# Designing a nanobody against TsaE

The target is tRNA threonylcarbamoyladenosine biosynthesis protein TsaE, from Nitrospirota bacterium.

Target sequence: MTKETVSTVTTTSPDETRGEGEKLGRTLKPGDIVLVDGELGSGKTVFTQGIARGLEVDKSTPVRSPTYTIIHEYKGPVPVRHADLYRIDSADDLDTVGLFDAGYEGVTVIEWADKLEIGAGCVKVELKEVSDNSREITITDLRKPLHP

Starting nanobody, numbered sequentially rather than by an antibody scheme: QVQLVESGGGSVQAGGSLRLSCAASGKTGGILMFGWFRQAPGKEREGVAALIKWNGDTYYADSVKGRFTVSLDNAKNTVYLQMNSLKPEDTALYYCAAARSVTWDWDNPKNYDYWGQGTQVTVSA

A model of the two together, with the target as the first chain:
């Protein structure tokens, strides 16, 4: 039986969505990968802004979707690498970006990660729009516990 | 298109050690997980160890925990299996495997996309 933690919460504003990202961000360590999925406008980037805040990226740092540039990096005590796979059409394109190379000493957050078959060693976040102002956020934590 | 080449097998007496190597070449940037498997004559292939590339998380079969260590040299794209305190029961053909996916059932051969030819390990009493 695989250990996992699933939580679901409904938020009613962008500030609340960002707050949930911040809570997750405070639990992340170097080497962690977070996969953030949802439809366009579901709050993925707002949630990612929260993650960055939880990792103590300065609030004045703009966190915007890197859809056209694919990857942005944000400086902080733990660096945050923010990727958006919306425009990636094939697994071969992923081979060239180095997103999963060993030894990255920061946190990687990947939007539009539904193209990836990753079912362990990560955190998965799904955002669904429930109404204009409300989002349902499901967080599935698939990280291996640290050895005692 | 990835090629995996194992080396380091051989014969050793019980209690001894061997280090297996698996050199990966080709389009290796898409590999997310490495695995080591083994197969003794007349038995099914079984998972021995696995490693998630990006964070270094490792998994081991109960029969080898504390004796075997899997590691990755990212600069060389080479995965190692350090086998200590070897027993006759460890005698098998050892295979390196790599996957473009990551699954919780790390010891399922069907989850791996690329396989090496195998290297023989023989442990005598």
């Amino acid at each position: 039986m695989t250990k996992e933690t699933v939580s679901t919460v409904t938020t009613t504003s962008p500030d609340e969505t960002r707050g949930e990202g911040e809570k997750l961000g405070r639990t992340l360590k170097p080497g962690d990968i977070v996969l953030v999925d949802g439809e366009l406008g579901s709050g993925k980037t707002v949630f990612t802004q929260g993650i960055a805040r939880g990792l103590e990226v300065d609030k004045s740092t703009p966190v915007r979707s890197p859809t056209y540039t694919i990857i942005h990096e944000y400086k902080g005590p733990v660096p945050v690498r923010h990727a958006d796979l919306y425009r990636i059409d094939s697994a071969d394109d992923l081979d060239t970006v180095g997103l999963f190379d060993a030894g990255y000493e920061g946190v990687t957050v990947i939007e539009w990660a539904d193209k990836l078959e990753i079912g362990a060693g990560c955190v998965k976040v799904e955002l669904k729009e429930v109404s204009d102002n409300s989002r349902e956020i499901t967080i599935t934590d698939l990280r291996k516990p640290l050895h005692p | 298109q990835v090629q995996l080449v194992e080396s380091g097998g051989g014969s050793v007496q019980a209690g001894g050690s061997l280090r297996l190597s698996c050199a990966a070449s080709g389009k290796t940037g898409g590999i997310l997980m490495f695995g080591w498997f083994r197969q003794a004559p007349g038995k099914e292939r079984e998972g021995v160890a696995a490693l998630i590339k990006w964070n270094g998380d490792t998994y081991y079969a109960d029969s080898v925990k504390g004796r075997f260590t899997v590691s990755l040299d990212n600069a060389k794209n080479t995965v190692y299996l350090q086998m200590n305190s070897l027993k006759p029961e460890d005698t098998a053909l050892y295979y390196c495997a790599a996957a473009r996916s990551v699954t919780w059932d790390w010891d399922n051969p069907k989850n791996y996309d690329y396989w090496g030819q195998g290297t023989q390990v023989t442990v005598s009493a």

All structures and binding effects here are model predictions, and experiments might show something different.

## The hydrophobic patch and the acidic helix

What do W54F in CDR2 and W104G in CDR3 do to the starting design?

The ranking hardly moves, so the start remains the reference, the best design so far. F54 still lies against target I33, F100 and I118, but lacks tryptophan's hydrogen bond to the target's G121 backbone. Binder W104 only brushes the target, so there may be little to lose there.

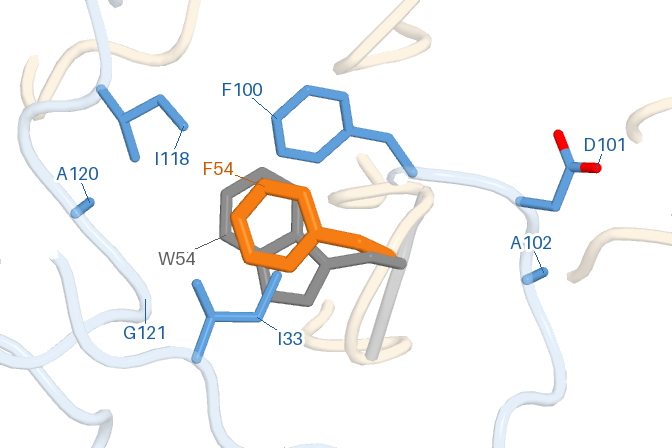
W54F, with the old side chain gray, the new one orange and target residues, including I33, F100 and I118, blue. In every panel, a dashed line is a polar contact in that particular model; the text goes by what most predictions agree on, which may be fewer bonds.

How do R100N and S101D in CDR3 fare?

They bring a large predicted loss, and the variant cannot be placed reliably. In the reference, R100 forms a salt bridge with target D95, and S101 rests against target E117. Removing a positive charge and adding a negative one probably suits this acidic surface poorly.

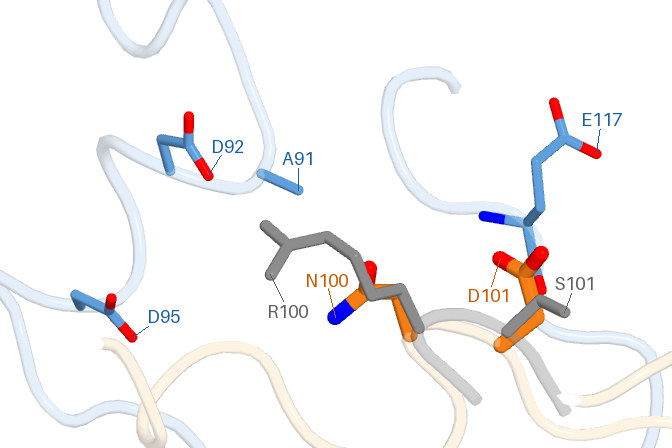
R100N and S101D, with target D92, D95 and E117.

What if W54F is paired with W104F?

This step ranks level with the reference and is not kept. F54 holds the hydrophobic contacts and F104 only grazes the target, while binder K53 loses its salt bridge to target D101. A smaller aromatic ring appears adequate at position 54.

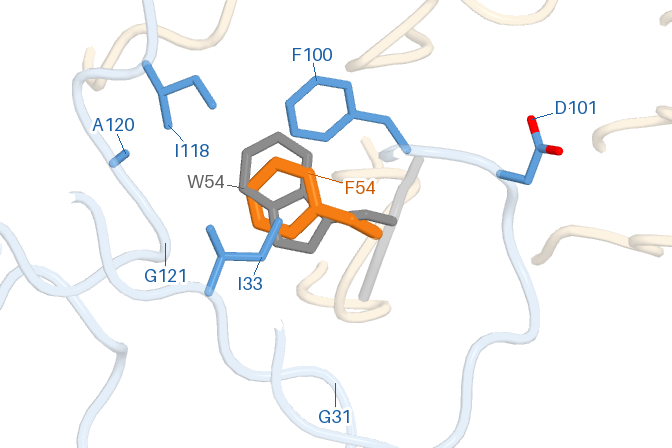
W54F beside target I33, F100, I118 and G121.

What comes of R100Q and T103S in CDR3?

Predicted affinity increases, and both changes enter the reference. Q100 trades the salt bridge with target D95 for a hydrogen bond to D92 and contact with A91 on the same helix. The backbone of binder T28 and G29 now bonds to D95 in place of G30. S103 has no stable contact, so the rearrangement at the helix is the likelier cause, though neither change is tested alone.

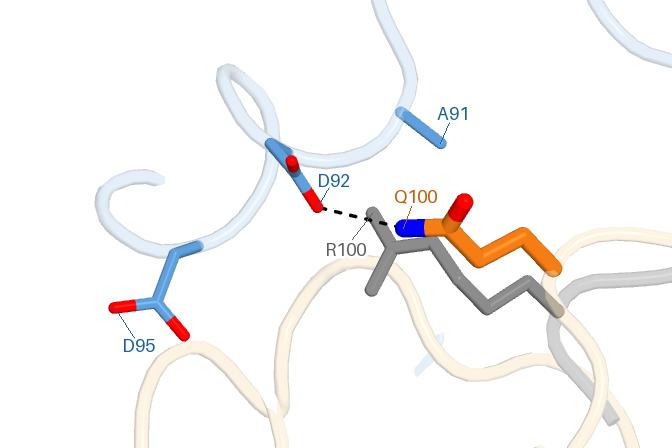
R100Q beside target A91, D92 and D95.

## The target's tail and the loops around the helix

Do G26A in CDR1 and Y59V in CDR2 make a difference?

Predicted binding is essentially unchanged, and the reference stands. A26 gives up a faint contact with target D95. Where Y59 meets target K144, V59 meets L146, H147 and P148 in the tail. Binder W104 and W106 gain contacts while K53, N55 and D57 lose some, so the effects may cancel.

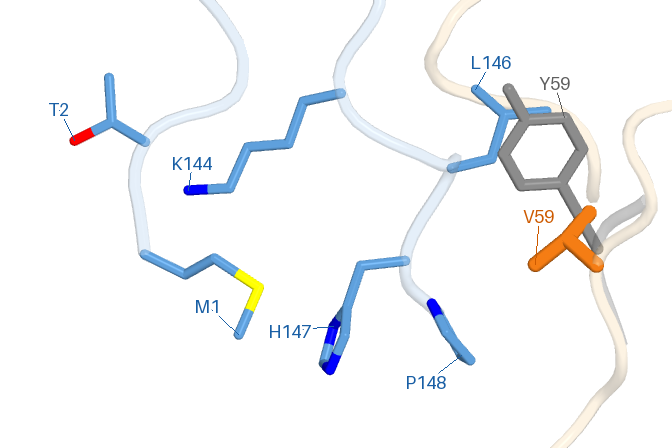
Y59V with target K144, L146, H147 and P148.

What happens with G30L in CDR1 and Q100R in CDR3?

The pair ranks higher and becomes the reference. Glycine hardly reaches the helix, whereas L30 lies against target D92 and D95. The restored arginine now forms its salt bridge with D92, and binder K27 settles against D95. Added packing and charge pairing may both contribute.

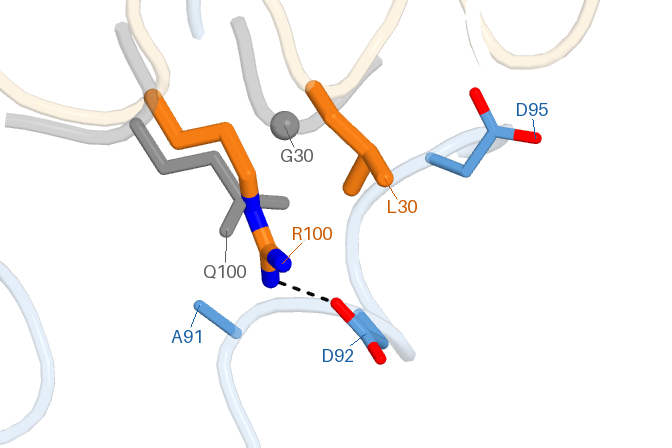
G30L and Q100R with target A91, D92 and D95.

How does the design respond to L30Q in CDR1 and V102K in CDR3?

This step is predicted to weaken binding greatly, and no dependable complex emerges. In the reference, L30 covers the helix, while V102 nestles against target I118 and A120 and makes backbone hydrogen bonds to E117 and G119. A long, charged lysine may disrupt that fit, and glutamine may pack less well than leucine.

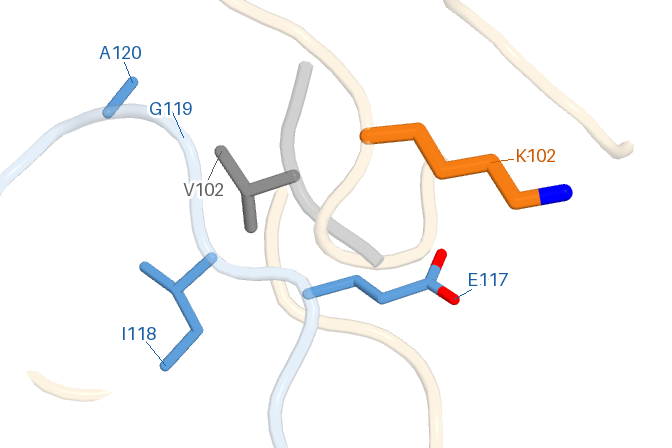
V102K with target E117, I118, G119 and A120.

What about T28L in CDR1 with R100D in CDR3?

The variant is inferior by the score. Position 28 only skims target D95 either way, but D100 loses arginine's salt bridge to target D92 and finds no lasting partner. Binder K27 pairs with D92 instead, apparently without making up the difference.

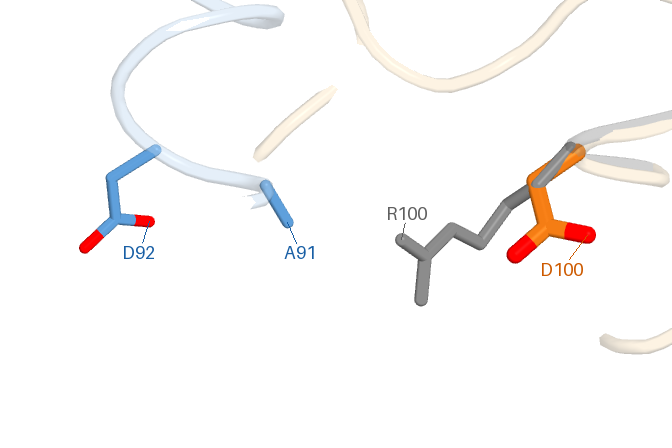
R100D near target A91 and D92.

## The surface around target F100 and D101

What follows from G29R in CDR1 and K53S in CDR2?

Predicted affinity decreases. S53 gives up lysine's packing against target F100 and its salt bridge to D101. R29 takes over that bridge and, like the glycine before it, bonds to target D95, but binder W54 loses its hydrogen bond to target G121. Where the positive charge sits seems to matter.

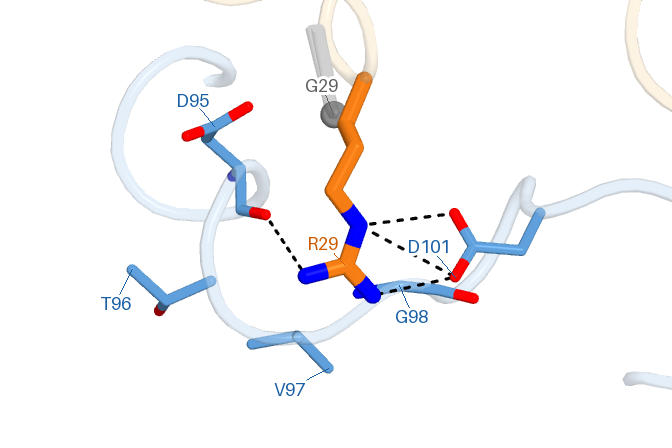
G29R with target D95 and D101.

Where do G29D and L30F, both in CDR1, rank?

They rank far lower than the reference. D29 loses glycine's backbone hydrogen bond to target D95 and sits near target D101, whose salt bridge with binder K53 disappears. F30 meets target A91, L94 and L116 rather than D92 and D95. Repulsion between the acids is plausible, though the bulky ring may share the blame.

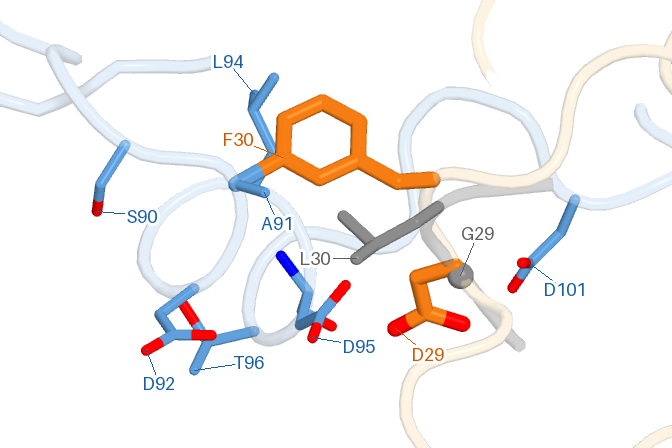
G29D and L30F with target A91, L94, D95 and D101.

What is the effect of L32E in CDR1 with R100K in CDR3?

The predicted loss is large, with no trustworthy binding geometry. Binder L32 normally sits against target F100 and I118, where burying a carboxylate should be costly. K100 keeps the charge that R100 offers target D92, so glutamate is the stronger suspect, though the step cannot separate them.

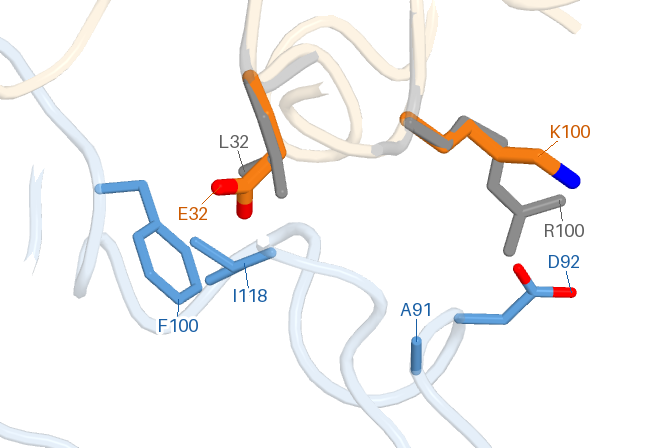
L32E and R100K laid onto the earlier design's pose, with target D92, F100 and I118.

## The helix and the loop around target I118

How do L30H in CDR1 and Y59H in CDR2 compare with the reference?

They are far inferior by the score. H30 touches target A91 instead of D92 and D95, and H59 moves from target K144 to P145 and L146. The nanobody shifts, and its K53, N55 and D57 lose contacts, suggesting that the disturbance spreads across CDR2.

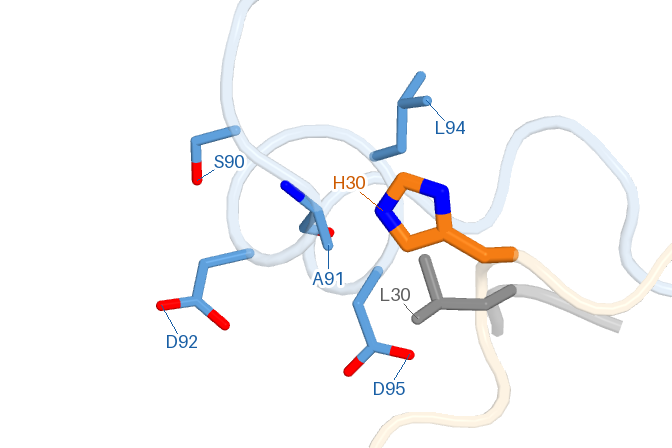
L30H beside target A91, D92 and D95.

What do R100N and V102I do in CDR3?

They are predicted to weaken binding. I102 preserves valine's contacts with target E117 through A120, whereas N100 loses the salt bridge to target D92. Asparagine may be too short to reach the helix as arginine and glutamine do.

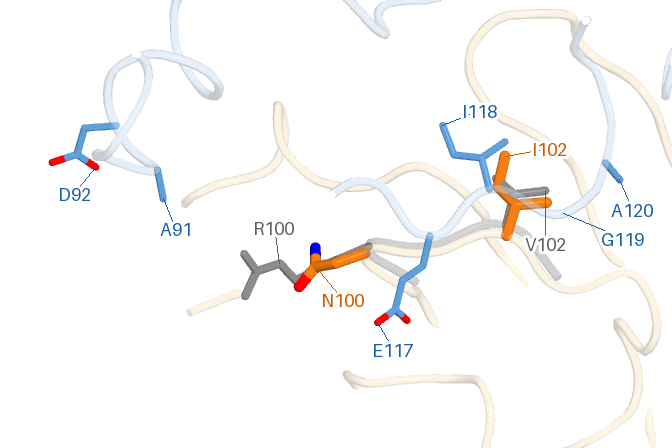
R100N and V102I with target D92 and E117 through A120.

And what of I52T and W54L in CDR2?

Predicted affinity decreases sharply, and the nanobody's placement becomes uncertain. In the reference, I52 leans on target A120, and W54 spans target I33, F100, I118 and G121. Since phenylalanine is tolerated at 54, leucine may lack the necessary flat surface, or the smaller, polar T52 may be responsible.

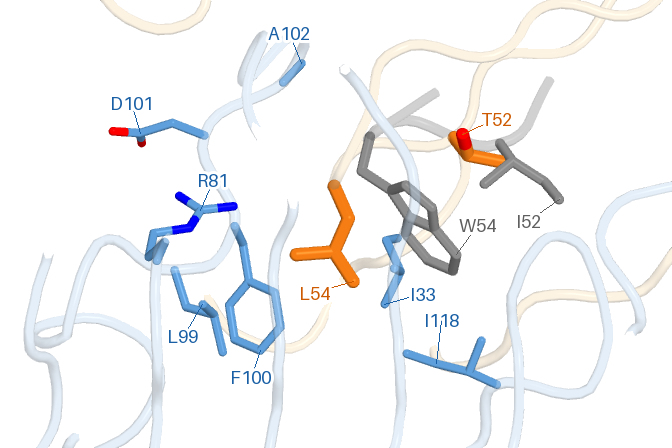
I52T and W54L with target I33, F100 and I118.

What results from G56L in CDR2 and W104P in CDR3?

The result is a predicted gain, and both changes join the reference. L56 reaches target A102, where glycine has no stable contact. P104 rests against target G119, whereas W104 touches target M1. Leucine's extra packing may help, and proline may steady CDR3.

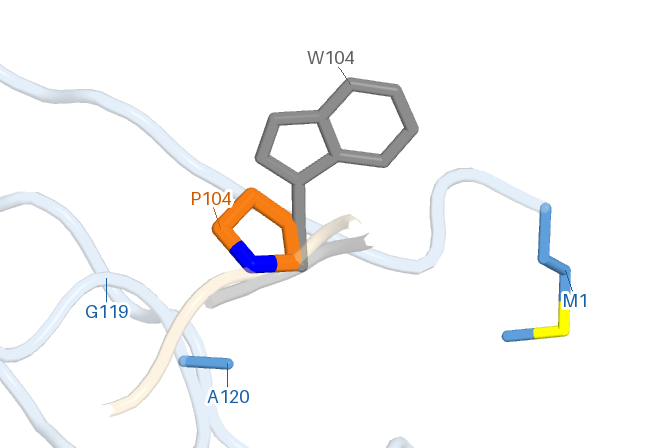
W104P with target M1, G119 and A120.

How do G29A in CDR1 and P104L in CDR3 turn out?

The variant ranks far lower. A29 touches target D95 but loses glycine's backbone hydrogen bond to it. L104 leaves target G119 for T2 and A120, and binder L56 parts from target A102. Glycine and proline may each support a loop shape that their replacements do not.

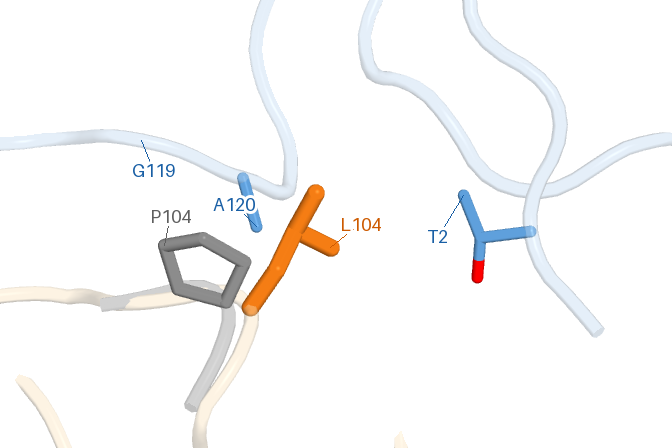
P104L with target T2, G119 and A120.

What happens when T58I in CDR2 accompanies V102E in CDR3?

A large predicted loss follows, without a credible bound arrangement. Binder T58 bonds to target K144 through its backbone, which isoleucine could in principle also do. Glutamate at 102 would put a charge against target I118 and A120, near acidic E117, which seems the likelier problem.

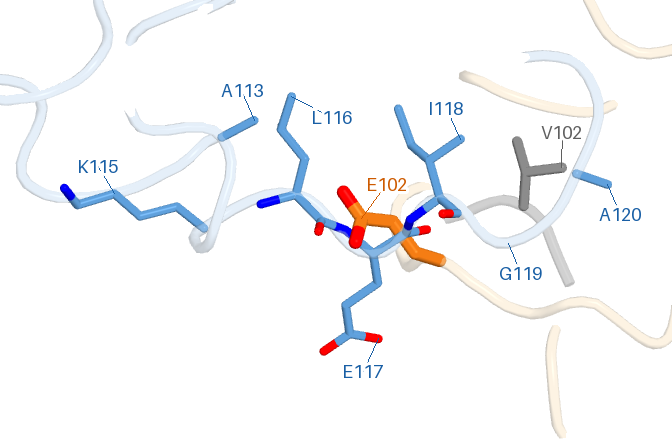
V102E laid onto the earlier design's pose, with target E117, I118 and A120.

## The whole interface

The best design carries G30L, G56L, T103S and W104P, with arginine restored at position 100. It ranks far higher than the start, and its interface is predicted with moderate confidence.

Final sequence: QVQLVESGGGSVQAGGSLRLSCAASGKTGLILMFGWFRQAPGKEREGVAALIKWNLDTYYADSVKGRFTVSLDNAKNTVYLQMNSLKPEDTALYYCAAARSVSPDWDNPKNYDYWGQGTQVTVSA

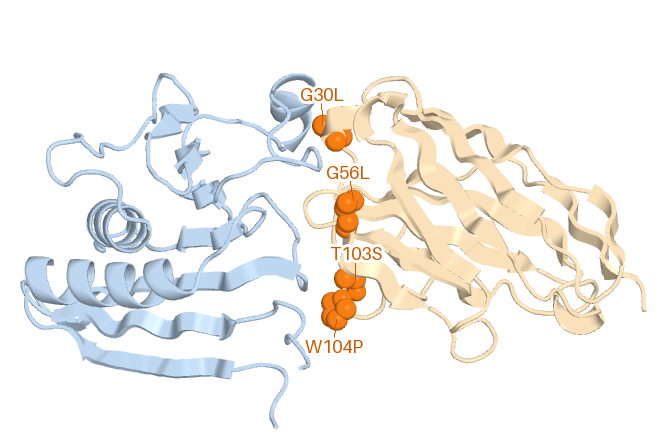
The final complex, with the target pale blue, the binder pale orange and side chains that differ from the start as orange spheres.

What does this target want from a binder?

The predictions favor a hydrophobic core against target I33, F100 and I118, supplied by binder L32 and an aromatic residue at 54. Binder position 102 appears to need a nonpolar side chain such as valine, with its backbone bonded to target E117 and G119.

Around that core, they favor partners for the target's acids: arginine or glutamine at binder 100 for D92, K53 for D101, and G29 and L30 along the helix at D95. Binder L56 and P104 are favored as a pair.

Because every step combines changes, the cautions are inferences. The predictions argue against charges at binder 32 or 102, acids at 29, 100 or 101, short side chains at 100, and replacing G29 or L30. They favor nonpolar side chains on the hydrophobic patch, with positive charges or hydrogen bond donors facing the acids beside it.